Nanobody variants against an intestinal-like fatty acid-binding protein

The starting design was a 117-residue nanobody modelled against an intestinal-like fatty acid-binding protein from Elasmobranchii, the sharks and rays. It sat across a helix and the neighbouring loops of the target. All structures and binding effects described here were predicted by computation, and none was measured.

Target sequence: MAFDGVWQVSENHNFEAFLIVLGIPANQRKLAMDDNLEMEIKQQGNKFTVVEKSCFGTKSSEWSLDEEFENTLANGSQVKGTFSLIKSNRLEGHFKILPDGKDFIIIREAEGDKLEQIIKIAGQESKRVFKKQCTSPKS

Starting design: QLQLVESGGGLVQAGGSMRLSCAASGSISKLALGWHRQAPGKQRELVAAITSRGILYDDSVKGRFTISRDNTKNTVYLQMNSLKVEDTAVYYCARLEMYGYTYKDYWGQGTQVTVSS

This is the structural model for those sequences.
């Protein structure tokens, strides 16, 4: 599956602007910008399991394609929406931020050992680039 | 739910030192923890953080404050040296989260630090 693997962030593009839109204070933004986020993704049919490891801790989520689910953004805001598989290697998440109903869009596209994540919120677009980690056997 | 209790505040003269403690109800060894402060009429601000990747200090306290932890005692410390009147605030210990496990709202009663001129 195109998304399966352990992915580690390697590039951030306009990521601080996204954090500012979320209202994250300056010192917390510094921590997030310096973070070495790791994301393990497993796809099994329509079911996705995502485990995020960061300097803040570990978050696990599980969701199914085209089924509504709720999640929480880094600033504590609740979002509700769905992920859809547009191509075998492209996920699009379309969510509403509660209670005001504004759009939150997350796009993941995996190509070989590269995964791009694009977030669109409040007229801002940001991108994080992840590199697939080598899972070759270690002794 | 992890509980955090601050202690060690009080009155101190400018130029003095004080050590704050934050006792946790459970293991802190893999957590990101920080000290926030709130002066009268101002918003809470993160002044020091200790994470798995390192330590962050706000520029206003860098070189004067030291955050540390003792994982065997589940305790986080803030050593405050060369205190200034502008360091007067209620100090809160908190777990730092960014990815949906936001534990940001128990700031407890905090511990008052008052720096007199």

Residues are numbered sequentially along each chain, without an antibody numbering scheme. On the helix, binder L46 lay against target N27 and Q28, binder L56 covered target N27, K30 and L31, and both binder D58 and the L46 backbone hydrogen-bonded to target N27. Binder A32, L96 and M98 gathered around target F56 in a loop, while binder T51 and R53 met the adjacent C55. Binder Y99 reached target L37 and K59. Each trial made one substitution in the incumbent, the best design up to that point.

Trial 1 made D58→S in CDR2, replacing the aspartate that hydrogen-bonded to target N27. Predicted binding with D58→S worsened sharply, and the starting design stayed. The variant could not be placed reliably on the target. Serine is shorter and uncharged, so it may have been unable to hold the asparagine's amide as the carboxylate had.

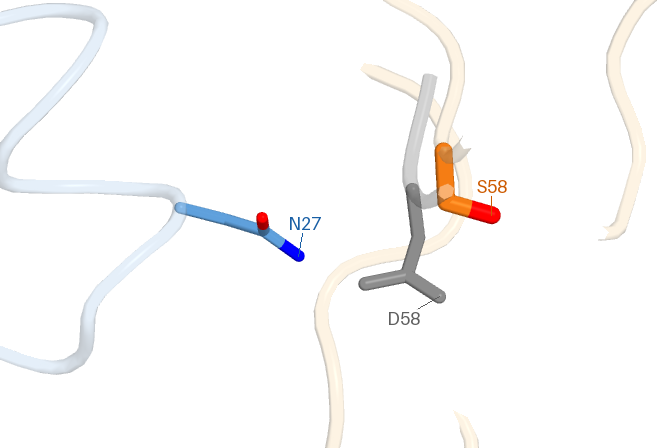
Binder D58→S beside target N27, with the old side chain in gray, the new one in orange and the target in blue. Only one of the repeated predictions is pictured each time, with dashes for its possible hydrogen bonds; the text follows the consensus of the predictions, so the two can differ.

Trial 2 made K30→D in the binder's CDR1, where the lysine had no consistent contact with the target. Predicted affinity after K30→D improved, and the variant became the incumbent. The aspartate only grazed target F56 and G57, but the binder shifted: its R53 formed a salt bridge with target D34, and its Y99 met target T58. The benefit may have come from this reseating more than from any contact of the aspartate itself.

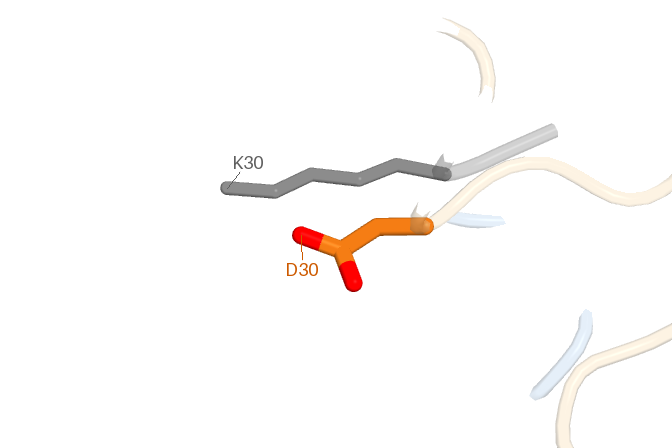
Binder K30→D, with no target residue near enough to be drawn.

Trial 3 made Y99→W in CDR3, where the tyrosine now lay along target E52, G57, T58 and K59. Introducing Y99→W was predicted to raise binding, and it was carried forward with D30. Tryptophan kept those partners and added target S54 and F56. Elsewhere, binder Y101 gained a backbone-to-backbone hydrogen bond with target A74, and binder Y103 a hydrogen bond to target Q28. The broader indole ring probably covered this stretch of strand and loop more fully.

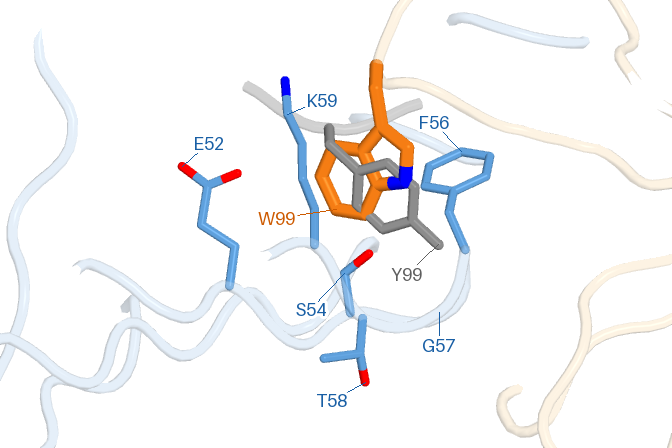
Binder Y99→W with target E52, S54, F56, G57, T58 and K59, the old binder laid onto the new pose.

Trial 4 made M98→F in CDR3, where the methionine touched target A32 and F56. The M98→F variant was expected to be about as able to bind as the incumbent, and it was not adopted. The ring added target F15, L19 and A74, while binder T51 met target C55 and binder W99 met target K53. However, the bond from binder Y103 to target Q28 disappeared, which may have offset the extra hydrophobic contact.

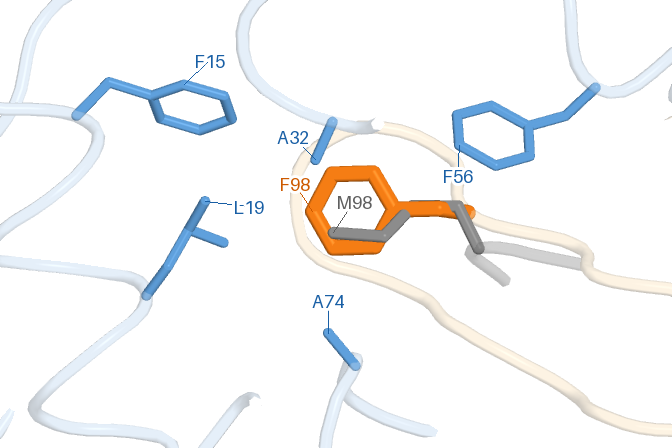
Binder M98→F among target F15, L19, A32, F56 and A74.

Trial 5 made L56→Y in CDR2, where the leucine rested on target N27, K30 and L31. The modelled interaction lost a great deal of strength against the incumbent, so leucine stayed. No dependable arrangement of the complex emerged. A long, rigid aromatic side chain may have been too much to fit against the helix.

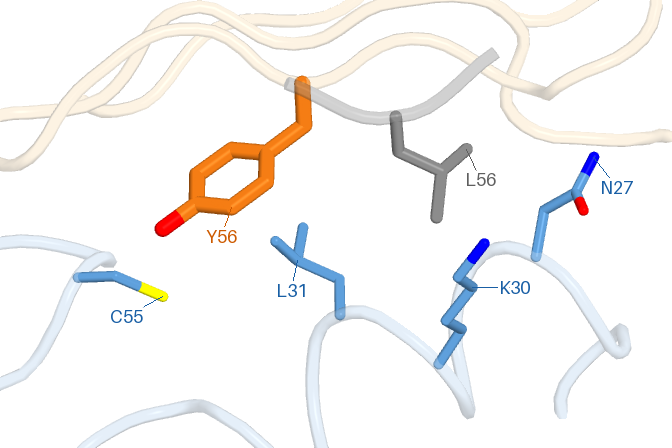
Binder L56→Y with target N27, K30, L31 and C55.

Trial 6 made Y101→V in CDR3, at the residue whose backbone bonded to that of target A74. Relative to the incumbent, Y101→V made the nanobody a far poorer predicted binder and was dropped. Valine touched A74 without making the hydrogen bond. Binder T51 gained contact with target C55, but binder R53 lost its salt bridge to target D34 and binder W99 parted from target K59. The small, branched side chain probably changed how CDR3 sat, with effects across the interface.

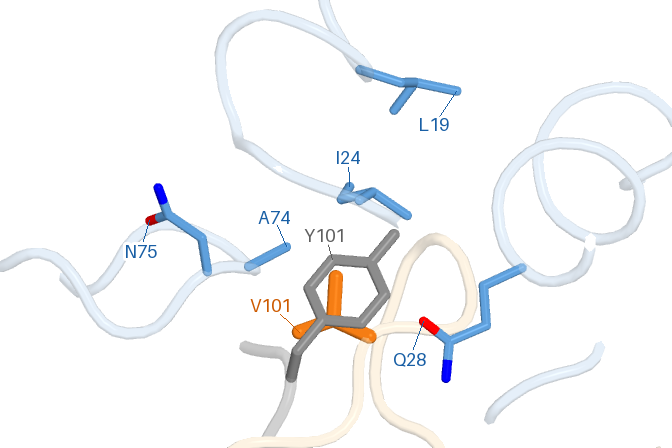
Binder Y101→V with target L19, I24, Q28, A74 and N75.

Trial 7 made A49→V in CDR2, where the alanine just brushed target L31. Computed binding with A49→V fell steeply, and alanine was retained. The variant's position on the target was too uncertain to assign contacts. Valine's extra methyl groups may have crowded either the target helix or the binder's own neighbouring side chains.

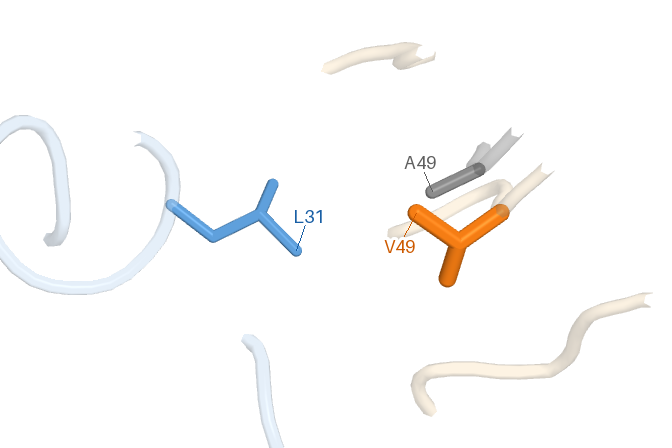
Binder A49→V beside target L31.

Trial 8 made W99→I, replacing the ring that spanned target E52, S54 and F56 through K59. Predicted affinity after W99→I was greatly reduced, so tryptophan remained. Isoleucine kept only E52 and K59, and a new hydrogen bond from binder T102 to target K59 did not compensate. Together with the tyrosine comparison, this suggested that the site rewarded a wide, flat surface more than hydrophobicity alone.

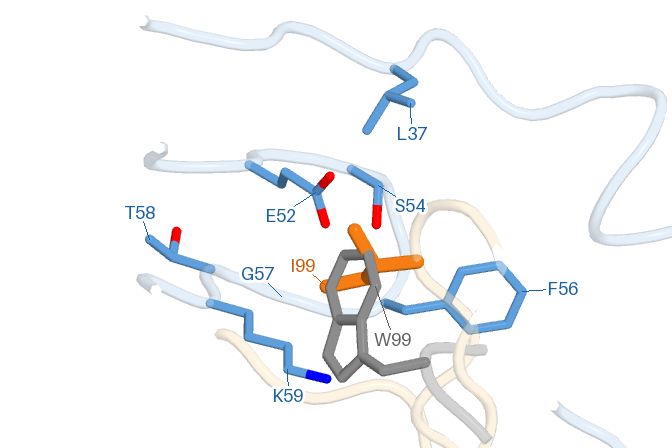
Binder W99→I with target L37, E52, S54 and F56 through K59, the old binder laid onto the new pose.

Trial 9 made S52→W in CDR2, where the serine had only glancing contact with target C55. Introducing S52→W was predicted to lower binding severely, and the incumbent stood. The model gave no trustworthy placement for the variant. There was probably too little room for an indole so close to the target loop.

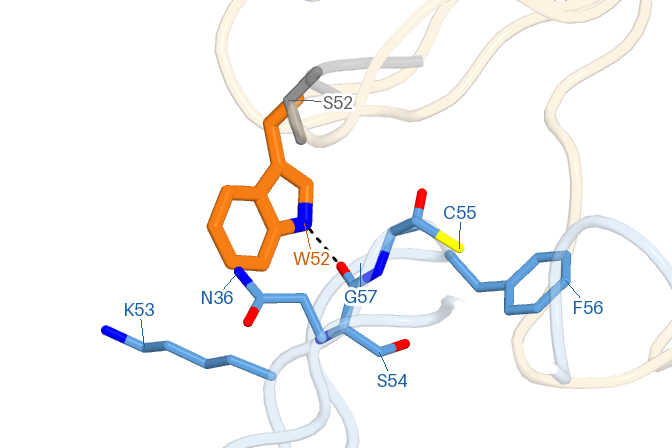
Binder S52→W with target N36 and K53 through G57.

Trial 10 made Y101→W, again replacing the tyrosine whose backbone paired with target A74. The Y101→W variant was expected to be much less able to bind and was set aside. It had no reliable binding geometry, so contacts could not explain the loss. Since valine had also fared badly, the position seemed to depend on tyrosine's particular shape or its hydroxyl.

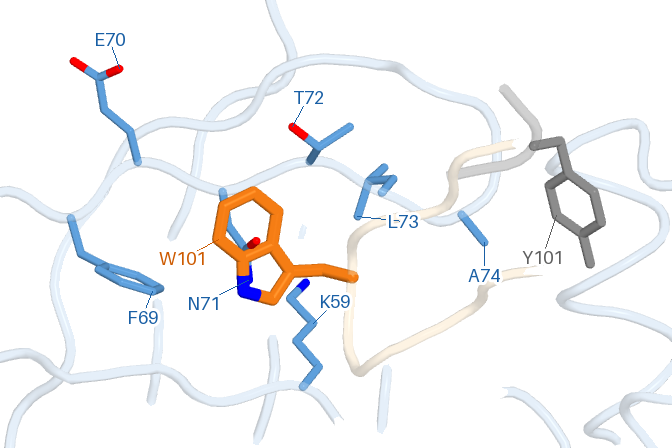
Binder Y101→W with target K59 and F69 through A74, the variant laid onto the earlier design's pose.

Trial 11 made M98→V, at the methionine lying against target A32 and F56. The predicted interaction became far weaker than the incumbent's, and valine was rejected. The complex could not be modelled with confidence. Being short and branched next to the backbone, valine probably could not reach the hydrophobic surface available to methionine and phenylalanine.

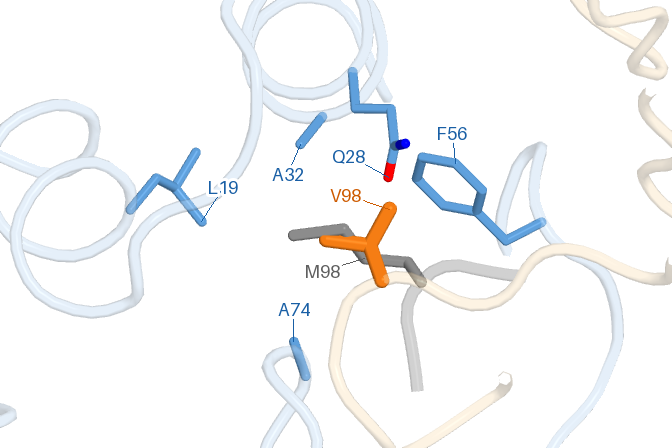
Binder M98→V with target L19, Q28, A32, F56 and A74.

Trial 12 made D105→E in CDR3, where the aspartate had no lasting partner on the target. Relative to the incumbent, D105→E made the nanobody a better predicted binder, and E105 joined D30 and W99. The glutamate hydrogen-bonded to target Q28, while binder Y103 gave up its own bond to that residue. One more methylene apparently brought the carboxylate within reach of the glutamine, with no change in charge.

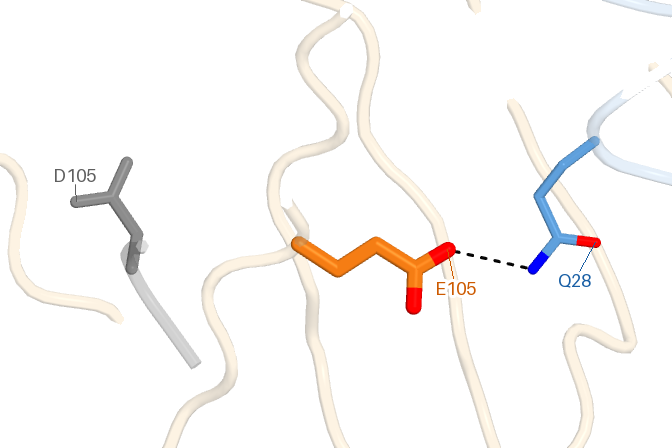
Binder D105→E beside target Q28, the old binder laid onto the new pose.

Trial 13 made L56→V, at the leucine covering target N27, K30 and L31. Predicted binding with L56→V roughly held, and the incumbent kept its leucine. Valine touched the same residues. Backbone hydrogen bonds from binder L46 to target N27 and from binder G100 to target E52 were lost, and binder K62 came near the like-charged target K30. The contacts did not explain why these changes cost so little, but the helix seemed to accept an aliphatic side chain much more readily than tyrosine.

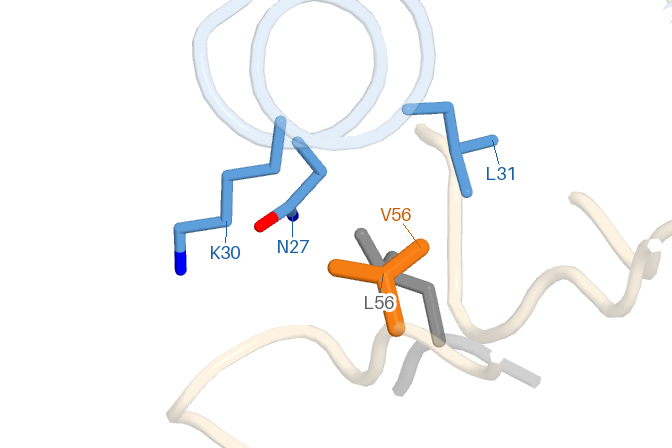
Binder L56→V with target N27, K30 and L31.

Trial 14 made R53→T in CDR2. The arginine formed a salt bridge with target D34, hydrogen-bonded to its backbone and lay against target N36 and C55. Predicted affinity after R53→T was essentially unchanged, and arginine stayed. Threonine retained only a faint contact with C55. The arginine's polar bonds may have done little more than repay the cost of shedding water and immobilising a long side chain.

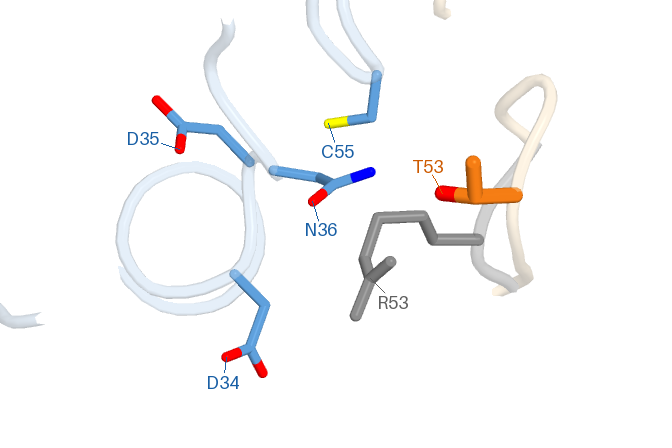
Binder R53→T with target D34, D35, N36 and C55.

Trial 15 made M98→F again, now in the incumbent carrying E105, where the methionine touched target L19, A32 and F56. Introducing M98→F here was predicted to raise binding, and the variant became the incumbent. Phenylalanine kept those partners and added target F15 and I24. Binder W99 regained target S54, while binder G100 lost its backbone bond to target E52. Only E105 distinguished this variant from that of trial 4. With the glutamate holding target Q28, the ring could plausibly fill the hydrophobic patch without costing a hydrogen bond to that glutamine.

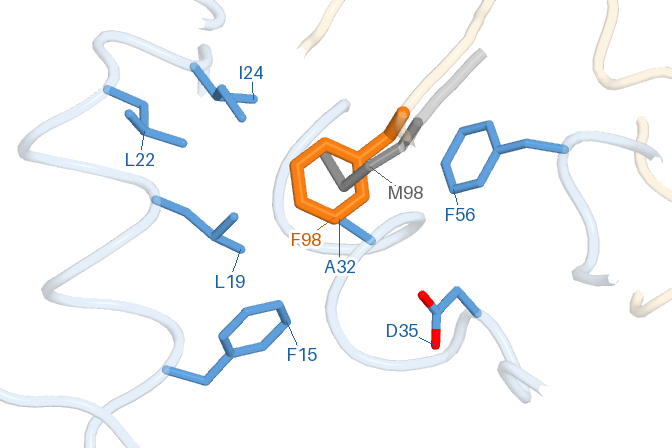
Binder M98→F among target F15, L19, L22, I24, A32, D35 and F56.

The best design of the series combined K30→D, M98→F, Y99→W and D105→E. It was predicted to bind far better than the starting design, and its interface was modelled with confidence.

Final design: QLQLVESGGGLVQAGGSMRLSCAASGSISDLALGWHRQAPGKQRELVAAITSRGILYDDSVKGRFTISRDNTKNTVYLQMNSLKVEDTAVYYCARLEFWGYTYKEYWGQGTQVTVSS

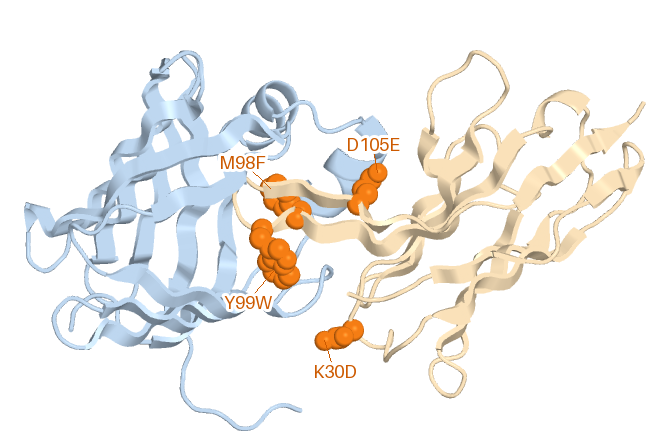
The whole final complex, with the target in pale blue, the binder in pale orange and the side chains that differ from the start as orange spheres.

Against this target, the predictions favored an aromatic CDR3. Binder position 98 did best with phenylalanine, once E105 was present, reaching the hydrophobic patch of target F15, L19, I24, A32 and F56. Position 99 preferred tryptophan, spread over the target's strands and loop from E52 to K59. Position 101 favored tyrosine, which in the final model hydrogen-bonded to target N71 and the backbone of A74, and lay against target L73, F104 and I106.

Around that core, the predictions favored acidic partners for the amides on the target helix, with binder D58 at target N27 and binder E105 at target Q28. They preferred aspartate to lysine at binder position 30, whose backbone ultimately bonded to that of target G57. They accepted leucine or valine at binder position 56, and did not require the salt bridge from position 53. The binder substitutions to avoid, by these predictions, were added bulk at the tested CDR2 sites (A49→V, S52→W, L56→Y), serine at 58, valine at 98, isoleucine at 99, and either valine or tryptophan at 101.